Client: Which surface of ribonuclease HII does this nanobody cover? Here are the sequences.

Target: MPYEPPTHTVERSLRATTGAKVIAGVDEVGRGAWAGPVTVCAAITGLRRPPEGLTDSKLLTVKRRTVLAEELRKWVTSYALGHASPEEIDALGMTAALRLAAVRALEALPVRPDAVILDGKHDYLGSPWKVRTVIKGDQSCVAVAAASVIAKVQRDKMMAELGIEHADFGFAANAGYPSPVHKAALAERGPTPYHRLSWAYLDALPQWRHLKKVRSWADGSVPEIEGQLGFDF

Starting binder: EVQLVESGGGLVQPGRSLTLSCAASGFIFSLQIMGWYRQAPGKQRELVAAIGITGAKYADSVKGRFTISRDNAKNSIYLQMNSLRPEDTALYYCAAQSFLLPSLGYWGQGTQVTVSS

Predicted starting complex, target first:
């Protein structure tokens, strides 16, 4: 597959047209997984030349991605991660959960960005953030590509750690996405505490479908979710 | 069973330093948001510092003086307390919140810090 390295073209345009000085690239991972968090990385890179071989995290081998993520974490000006838990996804729905994770990432940056380059078509972040969406931005925009790799490696590591306690589910390999191993474990053992329980896959599990949660955001309200200790990360 | 065990409290003079430690067990440590709360006599418990997967946050009253850190290999967090003042006197609690299950939270028993001449 031909590889075109990401560039700073969109960032330069955004600086020129809006006067933004600090721009974060934002990308998520885990949106389609049945278990685990959705994870967002926000990365500030400036216009500096990236490490060799930077591309969409999905196009890299596990070994190469891991090495590149370590290089990127040292190379970026700054980065931060934000997560939304399975409980938060169930309570809020995926769009609001993505916004929550992205806001957590952006607010954890040492300097608040003036504008955001967001991967994809849909601006789930919205006001008060100044957002430029870029379709396949994780392949074309340096800051988004860096965020993509960092988020993927971190989330995969967390899922592998969960897999130690829940070995039958294959989280180290599937990262919480459906696979034959994951589906077999679900049918036999039922969902773990880390499963997204408002989702349709439960409808196909006769022994376990009674565990399906009613999505509270479906009634037009957005419920408050607070950690027991008030930590907002 | 989750356990959070604080250590390192004691009596110190104003202007000196102290390091608190919290050793954790019974959960996947790397997946916890960890932090320190304190409670002075007659006051409400307040957040001092918290550390997530990335990044740390501090109460305004301790910024620049206190540093939270974590060591995932030792299942521990630390609070480095420099330039201690009498108003830092409190019972200091280690706390943990599962970021994947945010409704689950845990407290330690506390370690006393007393700053006086």

Consultant: It covers a patch of helices, strand and loops, plus the target's C-terminal tail. All the structures and binding outcomes here are computed, not measured.

Numbering runs sequentially along each chain, without an antibody scheme. The binder's CDR1 loop meets the target helix bearing Met158, Glu161 and Leu162, while CDR2 lies by the strand at Leu81. CDR3 reaches the target's His83, Glu87 and Tyr194. The tail's Leu229, Phe231 and Phe233 rest against the binder's loops and framework. Each design is compared with the best so far, which I call the template.

Client: Should I expect leucine in place of Met34, with tryptophan in place of Phe99, to boost binding?

Consultant: No, expect a decline. In the starting binder, Met34 only grazes the target's Phe231, while Phe99 in CDR3 rests against the target's His83 and Met158. This design has no reliable predicted pose, so its contacts are unknown. Tryptophan may be too bulky here, but either mutation could be responsible. The starting binder remains the template.

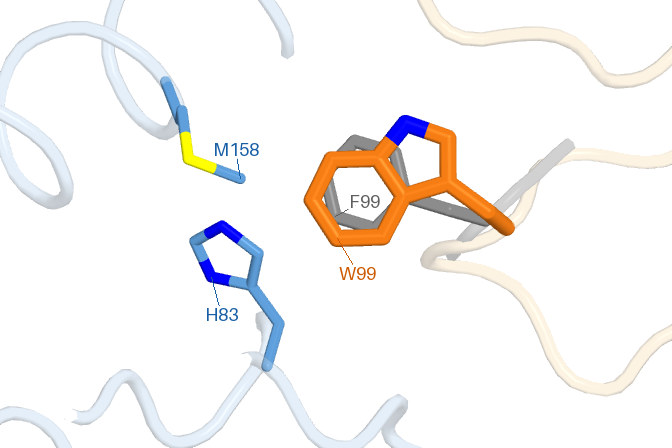
Tryptophan in place of Phe99 beside the target's His83 and Met158, with the old side chain gray, the new one orange and target residues blue. In every panel, a dashed line is a polar contact in that particular model; the text follows the consensus of the predictions, so the two can differ.

Client: Could you tell me whether valine in place of Leu100 makes this a weaker binder?

Consultant: Yes, it is predicted to be far weaker. Leu100 extends from CDR3 into a hydrophobic cluster formed by the target's Pro37, Leu162 and Tyr194. With valine, the binder cannot be placed with confidence. Valine is also hydrophobic, but it is shorter and branches nearer the backbone, so it probably cannot fill the same space. Leucine stays.

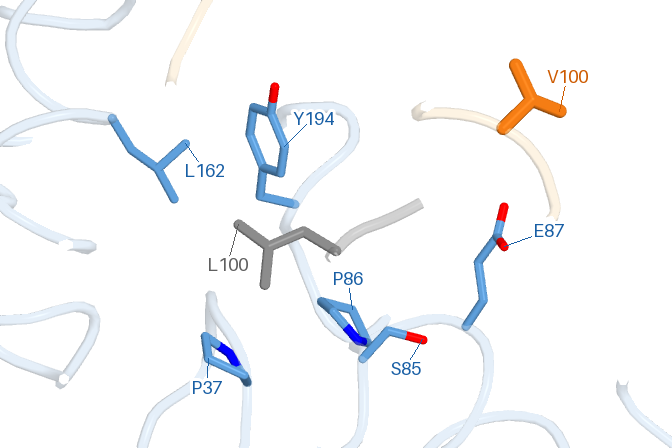
Valine in place of Leu100, overlaid on the template's pose, with target residues including Pro37, Leu162 and Tyr194.

Client: True or false: a design with aspartate in place of Ile53 and arginine in place of Leu101 binds about as well as the template?

Consultant: False; it is predicted to bind far better. Ile53 in CDR2 hardly reaches the target's His83 and Gln154, whereas aspartate hydrogen-bonds to that histidine and sits against the target's Leu81. In CDR3, arginine keeps leucine's contacts with the target's Pro193 and Tyr194. The binder's Phe99 loses touch with the target's Met158.

The new hydrogen bond plausibly helps, and arginine's charge may suit a surface carrying the target's Glu87, but the credit cannot be divided. Both mutations enter the template.

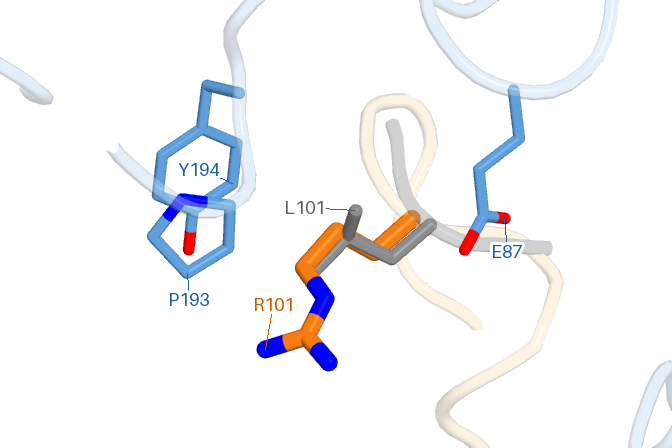
Arginine in place of Leu101, with the target's Glu87, Pro193 and Tyr194.

Client: Should I expect a boost from valine in place of Ile33 and glycine in place of Leu100?

Consultant: No, expect a steep decline. Ile33 in CDR1 supports the target's Phe231 and Phe233, and Leu100 now touches the target's Met158 as well as Pro37, Leu162 and Tyr194. No dependable pose emerges for this design. Glycine removes the side chain at a position where even valine does poorly, making it the likelier cause, though shortening Ile33 may add to the loss. Neither mutation is kept.

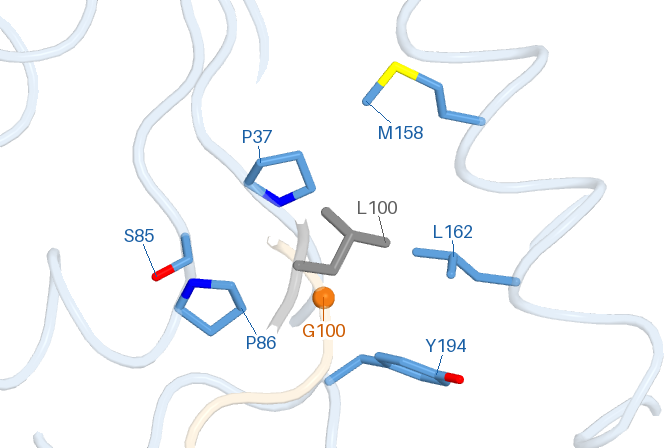
Glycine in place of Leu100, with target residues including Pro37, Met158, Leu162 and Tyr194.

Client: I wonder whether isoleucine in place of Phe99 weakens binding.

Consultant: It is predicted to strengthen it, in fact. Isoleucine lies against the target's His83 just as phenylalanine does, and the binder's nearby Gln97 gains a hydrogen bond to the backbone of the target's Gly230. The smaller, branched side chain may let CDR3 settle more snugly against the tail. Ile99 joins Asp53 and Arg101 in the template.

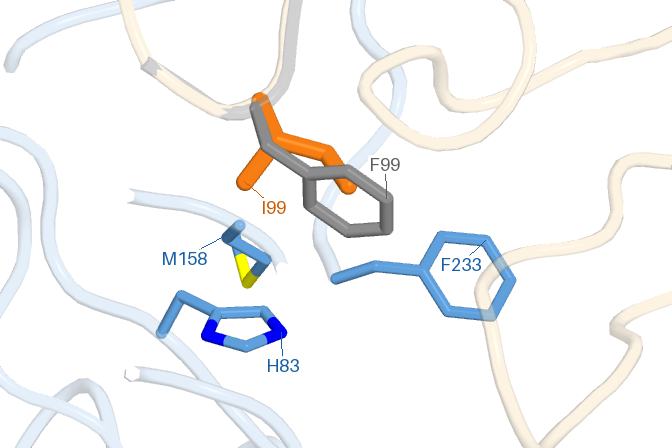
Isoleucine in place of Phe99, with the target's His83, Met158 and Phe233.

Client: Claim: methionine in place of Thr54 leaves binding about equal. True or false?

Consultant: True, the predictions are about equal. Thr54 in CDR2 lies along the target's Tyr79, Ala80 and Leu81, hydrogen-bonding to the Leu81 backbone. Methionine only brushes the target's Leu81, His83 and Ala108. Meanwhile, the binder's Asp53 gains a hydrogen bond to the target's Gln154, which may offset the loss. The template keeps threonine.

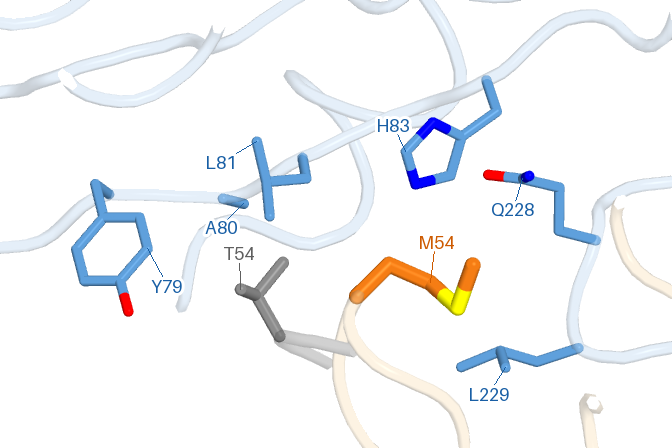
Methionine in place of Thr54, with target residues including Tyr79, Ala80, Leu81 and His83.

Client: Should tyrosine in place of Ile51, with serine in place of Gln97, improve binding?

Consultant: No, a decline is expected. Gln97 in CDR3 nestles against the target's tail and hydrogen-bonds to its backbone at Leu229, Gly230 and Phe231. Serine, probably too short to reach, loses those bonds and retains only contact with Phe231. In CDR2, Ile51 skims the target's Phe233, and tyrosine finds no lasting contact.

Other tail contacts shift too: the binder's Ile33 and Ala50 lose Phe233, while its Lys57 gains a salt bridge to the target's Asp232. Losing glutamine is a plausible cause, though it is not isolated here. The template stands.

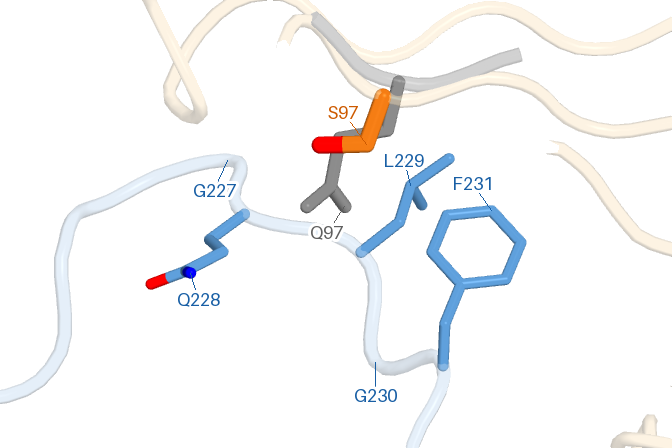
Serine in place of Gln97, with the target's tail from Gly227 to Phe231.

Client: Might leucine in place of Ile33 and glutamate in place of Asp53 make a weaker binder?

Consultant: Not weaker, just equivalent in the predictions. Leucine preserves the contacts with the target's Phe231 and Phe233. Glutamate keeps aspartate's contact with the target's Leu81 and its hydrogen bond to His83, and adds a bond to Gln154. Each mutation conserves the side chain's chemistry, which may explain the tie, and the added bond brings no evident net gain. Neither is carried forward.

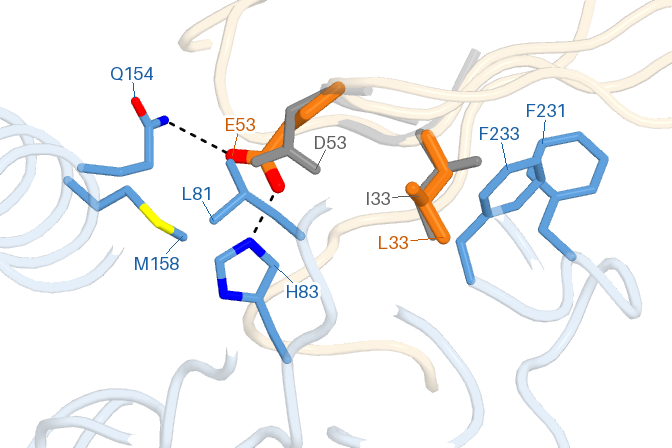
Glutamate in place of Asp53 and leucine in place of Ile33, with target residues including His83, Gln154, Phe231 and Phe233.

Client: True or false: with alanine in place of Ile28 and leucine in place of Ile99, binding matches the template's?

Consultant: False; modelled binding is worse. Alanine in CDR1 still touches the target's Glu161, as Ile28 does. Leucine keeps the contact with the target's His83 and adds Met158. These contacts do not explain the decline, and the template retains both isoleucines.

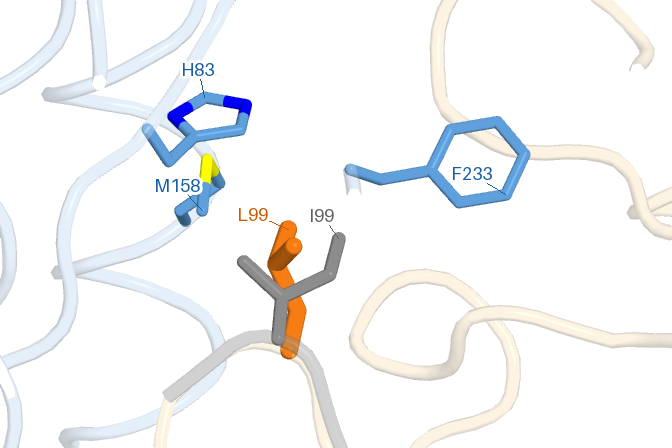
Leucine in place of Ile99, with the target's His83, Met158 and Phe233.

Client: Should I expect glycine in place of Ala50 to boost binding?

Consultant: No, expect no change. Ala50 in CDR2 sits against the target's Phe231 and Phe233, which glycine scarcely reaches. The methyl group seems dispensable, perhaps because other binder residues also support those rings. The template keeps alanine.

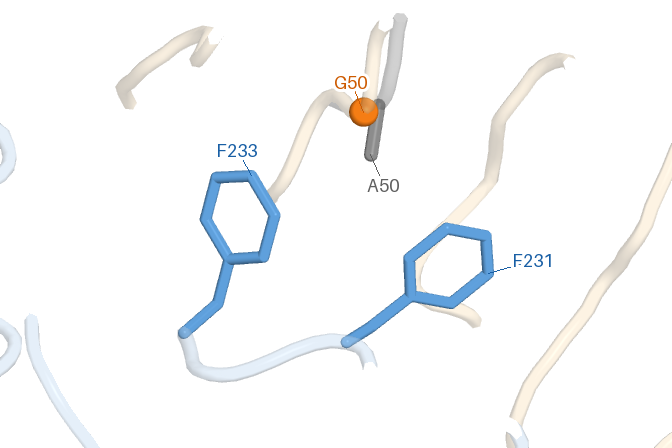
Glycine in place of Ala50, with the target's Phe231 and Phe233.

Client: Can you tell me if leucine in place of Ser30 and asparagine in place of Ser103 weaken the binder?

Consultant: No, computed binding is equivalent. In CDR1, leucine trades Ser30's hydrogen bond to the target's Glu161 for packing against Lys157 and Met158. In CDR3, asparagine gives up Ser103's hydrogen bonds to the target's Glu87 and only grazes Glu87, Glu226 and Gln228.

Elsewhere, the binder's Thr54 shifts its backbone partner from the target's Leu81 to Tyr79, and the binder's Tyr37 and Ile99 gain hydrophobic contacts. New packing may balance the lost bonds. The template is unchanged.

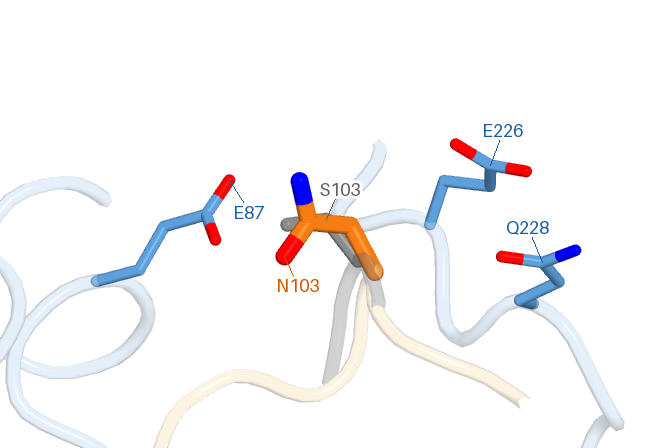
Asparagine in place of Ser103, with the target's Glu87, Glu226 and Gln228.

Client: Claim: the design with tyrosine in place of Ala96 and the template bind about equally. True or false?

Consultant: False; it is predicted to bind far worse. Either residue at this CDR3 position makes only glancing contact with the target's Leu229 and Phe231, so direct contacts do not account for the drop. Farther away, the binder's Leu31 and Pro102 gain contacts, but its Thr54 loses both the target's Tyr79 and the bond to the Leu81 backbone. The large ring may crowd the base of CDR3 and alter how the binder sits. Alanine stays.

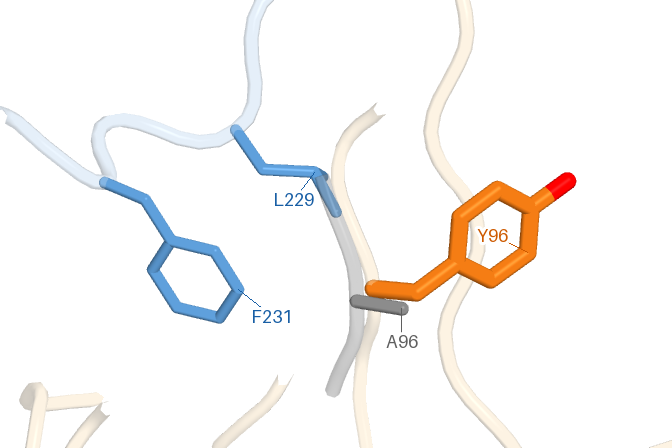
Tyrosine in place of Ala96, with the target's Leu229 and Phe231.

Client: Is a boost likely from lysine in place of Gln97 and leucine in place of Arg101?

Consultant: No, expect a decline. Lysine keeps glutamine's bonds to the target's backbone at Leu229 and Phe231 and adds a salt bridge to Asp232, but loses the Gly230 bond and the Gly227 contact. Leucine, the starting residue, touches the target's Pro193 and Tyr194 as arginine does. The binder's Thr54 also loses some packing along the target's strand. Either mutation could be at fault, and a new salt bridge evidently need not mean a better design. Neither is adopted.

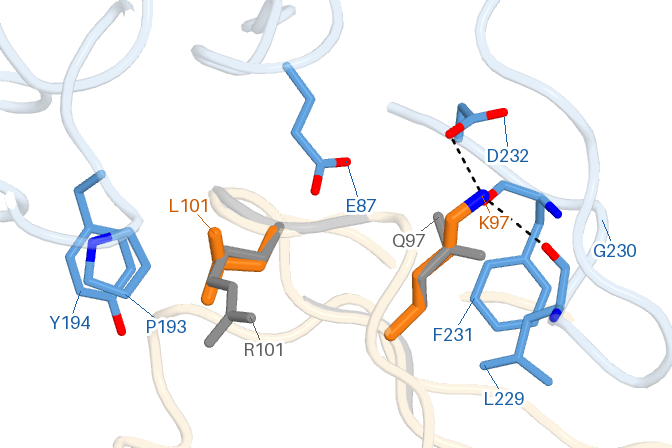
Lysine in place of Gln97 and leucine in place of Arg101, with target residues including Pro193, Tyr194, Gly230 and Asp232.

Client: I wonder if asparagine in place of both Ile28 and Ile99 gives a weaker binder.

Consultant: Yes, a much weaker one is predicted. Ile28 rests on the target's Glu161 and Ile99 on its His83, and the asparagines keep only faint contact with those partners. The binder's Gln97 also loses its bond to the target's Gly230. Small polar side chains probably cannot replace isoleucine's packing, though the two positions cannot be judged separately. The template holds.

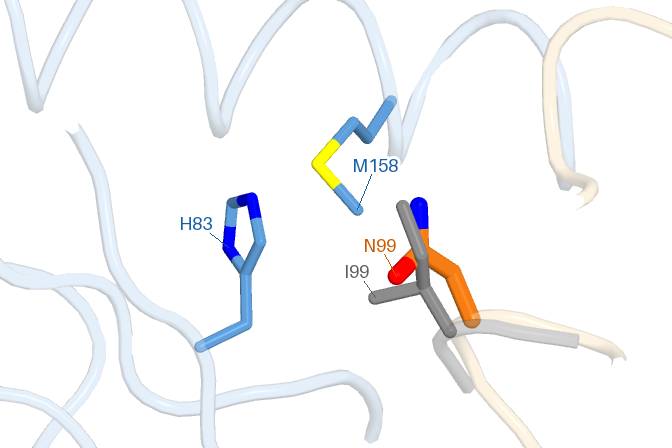
Asparagine in place of Ile99, with the target's His83 and Met158.

Client: True or false: serine in place of Gly55 leaves binding about the same?

Consultant: True, about the same as modelled. In CDR2, glycine and serine alike just skim the target's Ala108 and Phe233. The binder's neighbouring Thr54 loses its hold on the target's Leu81 at no apparent cost, suggesting that this edge of the interface is forgiving. Glycine remains.

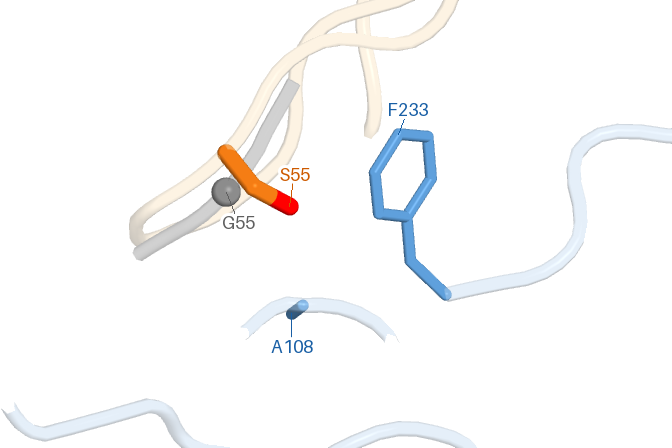
Serine in place of Gly55, with the target's Ala108 and Phe233.

Client: Which design is best overall?

Consultant: The one with aspartate in place of Ile53, isoleucine in place of Phe99 and arginine in place of Leu101. It is predicted to bind far better than the start, with a confidently modelled interface.

Its sequence is: EVQLVESGGGLVQPGRSLTLSCAASGFIFSLQIMGWYRQAPGKQRELVAAIGDTGAKYADSVKGRFTISRDNAKNSIYLQMNSLRPEDTALYYCAAQSILRPSLGYWGQGTQVTVSS

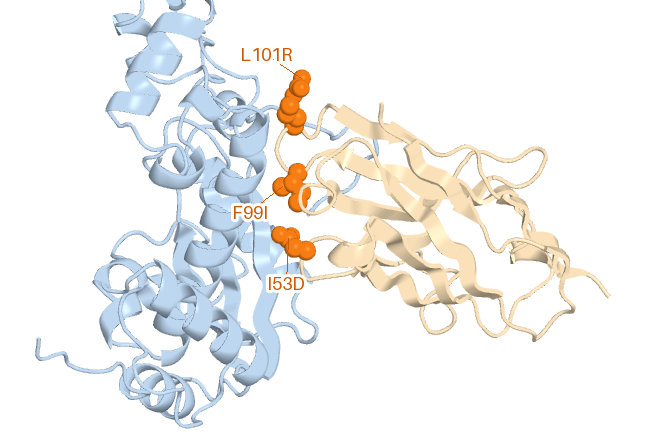
The whole final complex, with the target pale blue, the binder pale orange and the side chains that differ from the start as orange spheres.

Client: What does this target want from a binder?

Consultant: The predictions favor a closely fitted CDR3: leucine at 100 for the target's hydrophobic cluster around Leu162 and Tyr194, isoleucine at 99 against its His83, and probably glutamine at 97 to bond with the tail's backbone. They also favor an acidic residue at binder position 53, bonded to the target's His83, together with arginine at 101. The tail's hydrophobic side chains rest on the binder's Ile33, Tyr37, Leu47 and Trp107, so nonpolar or aromatic residues appear suitable there.

Binder positions 30, 50, 54, 55 and 103 tolerate the mutations tried, without predicted gain. The predictions argue most clearly against shortening Leu100 or putting a bulky ring at 96 and, from paired mutations, against replacing Gln97 or making positions 28 and 99 polar.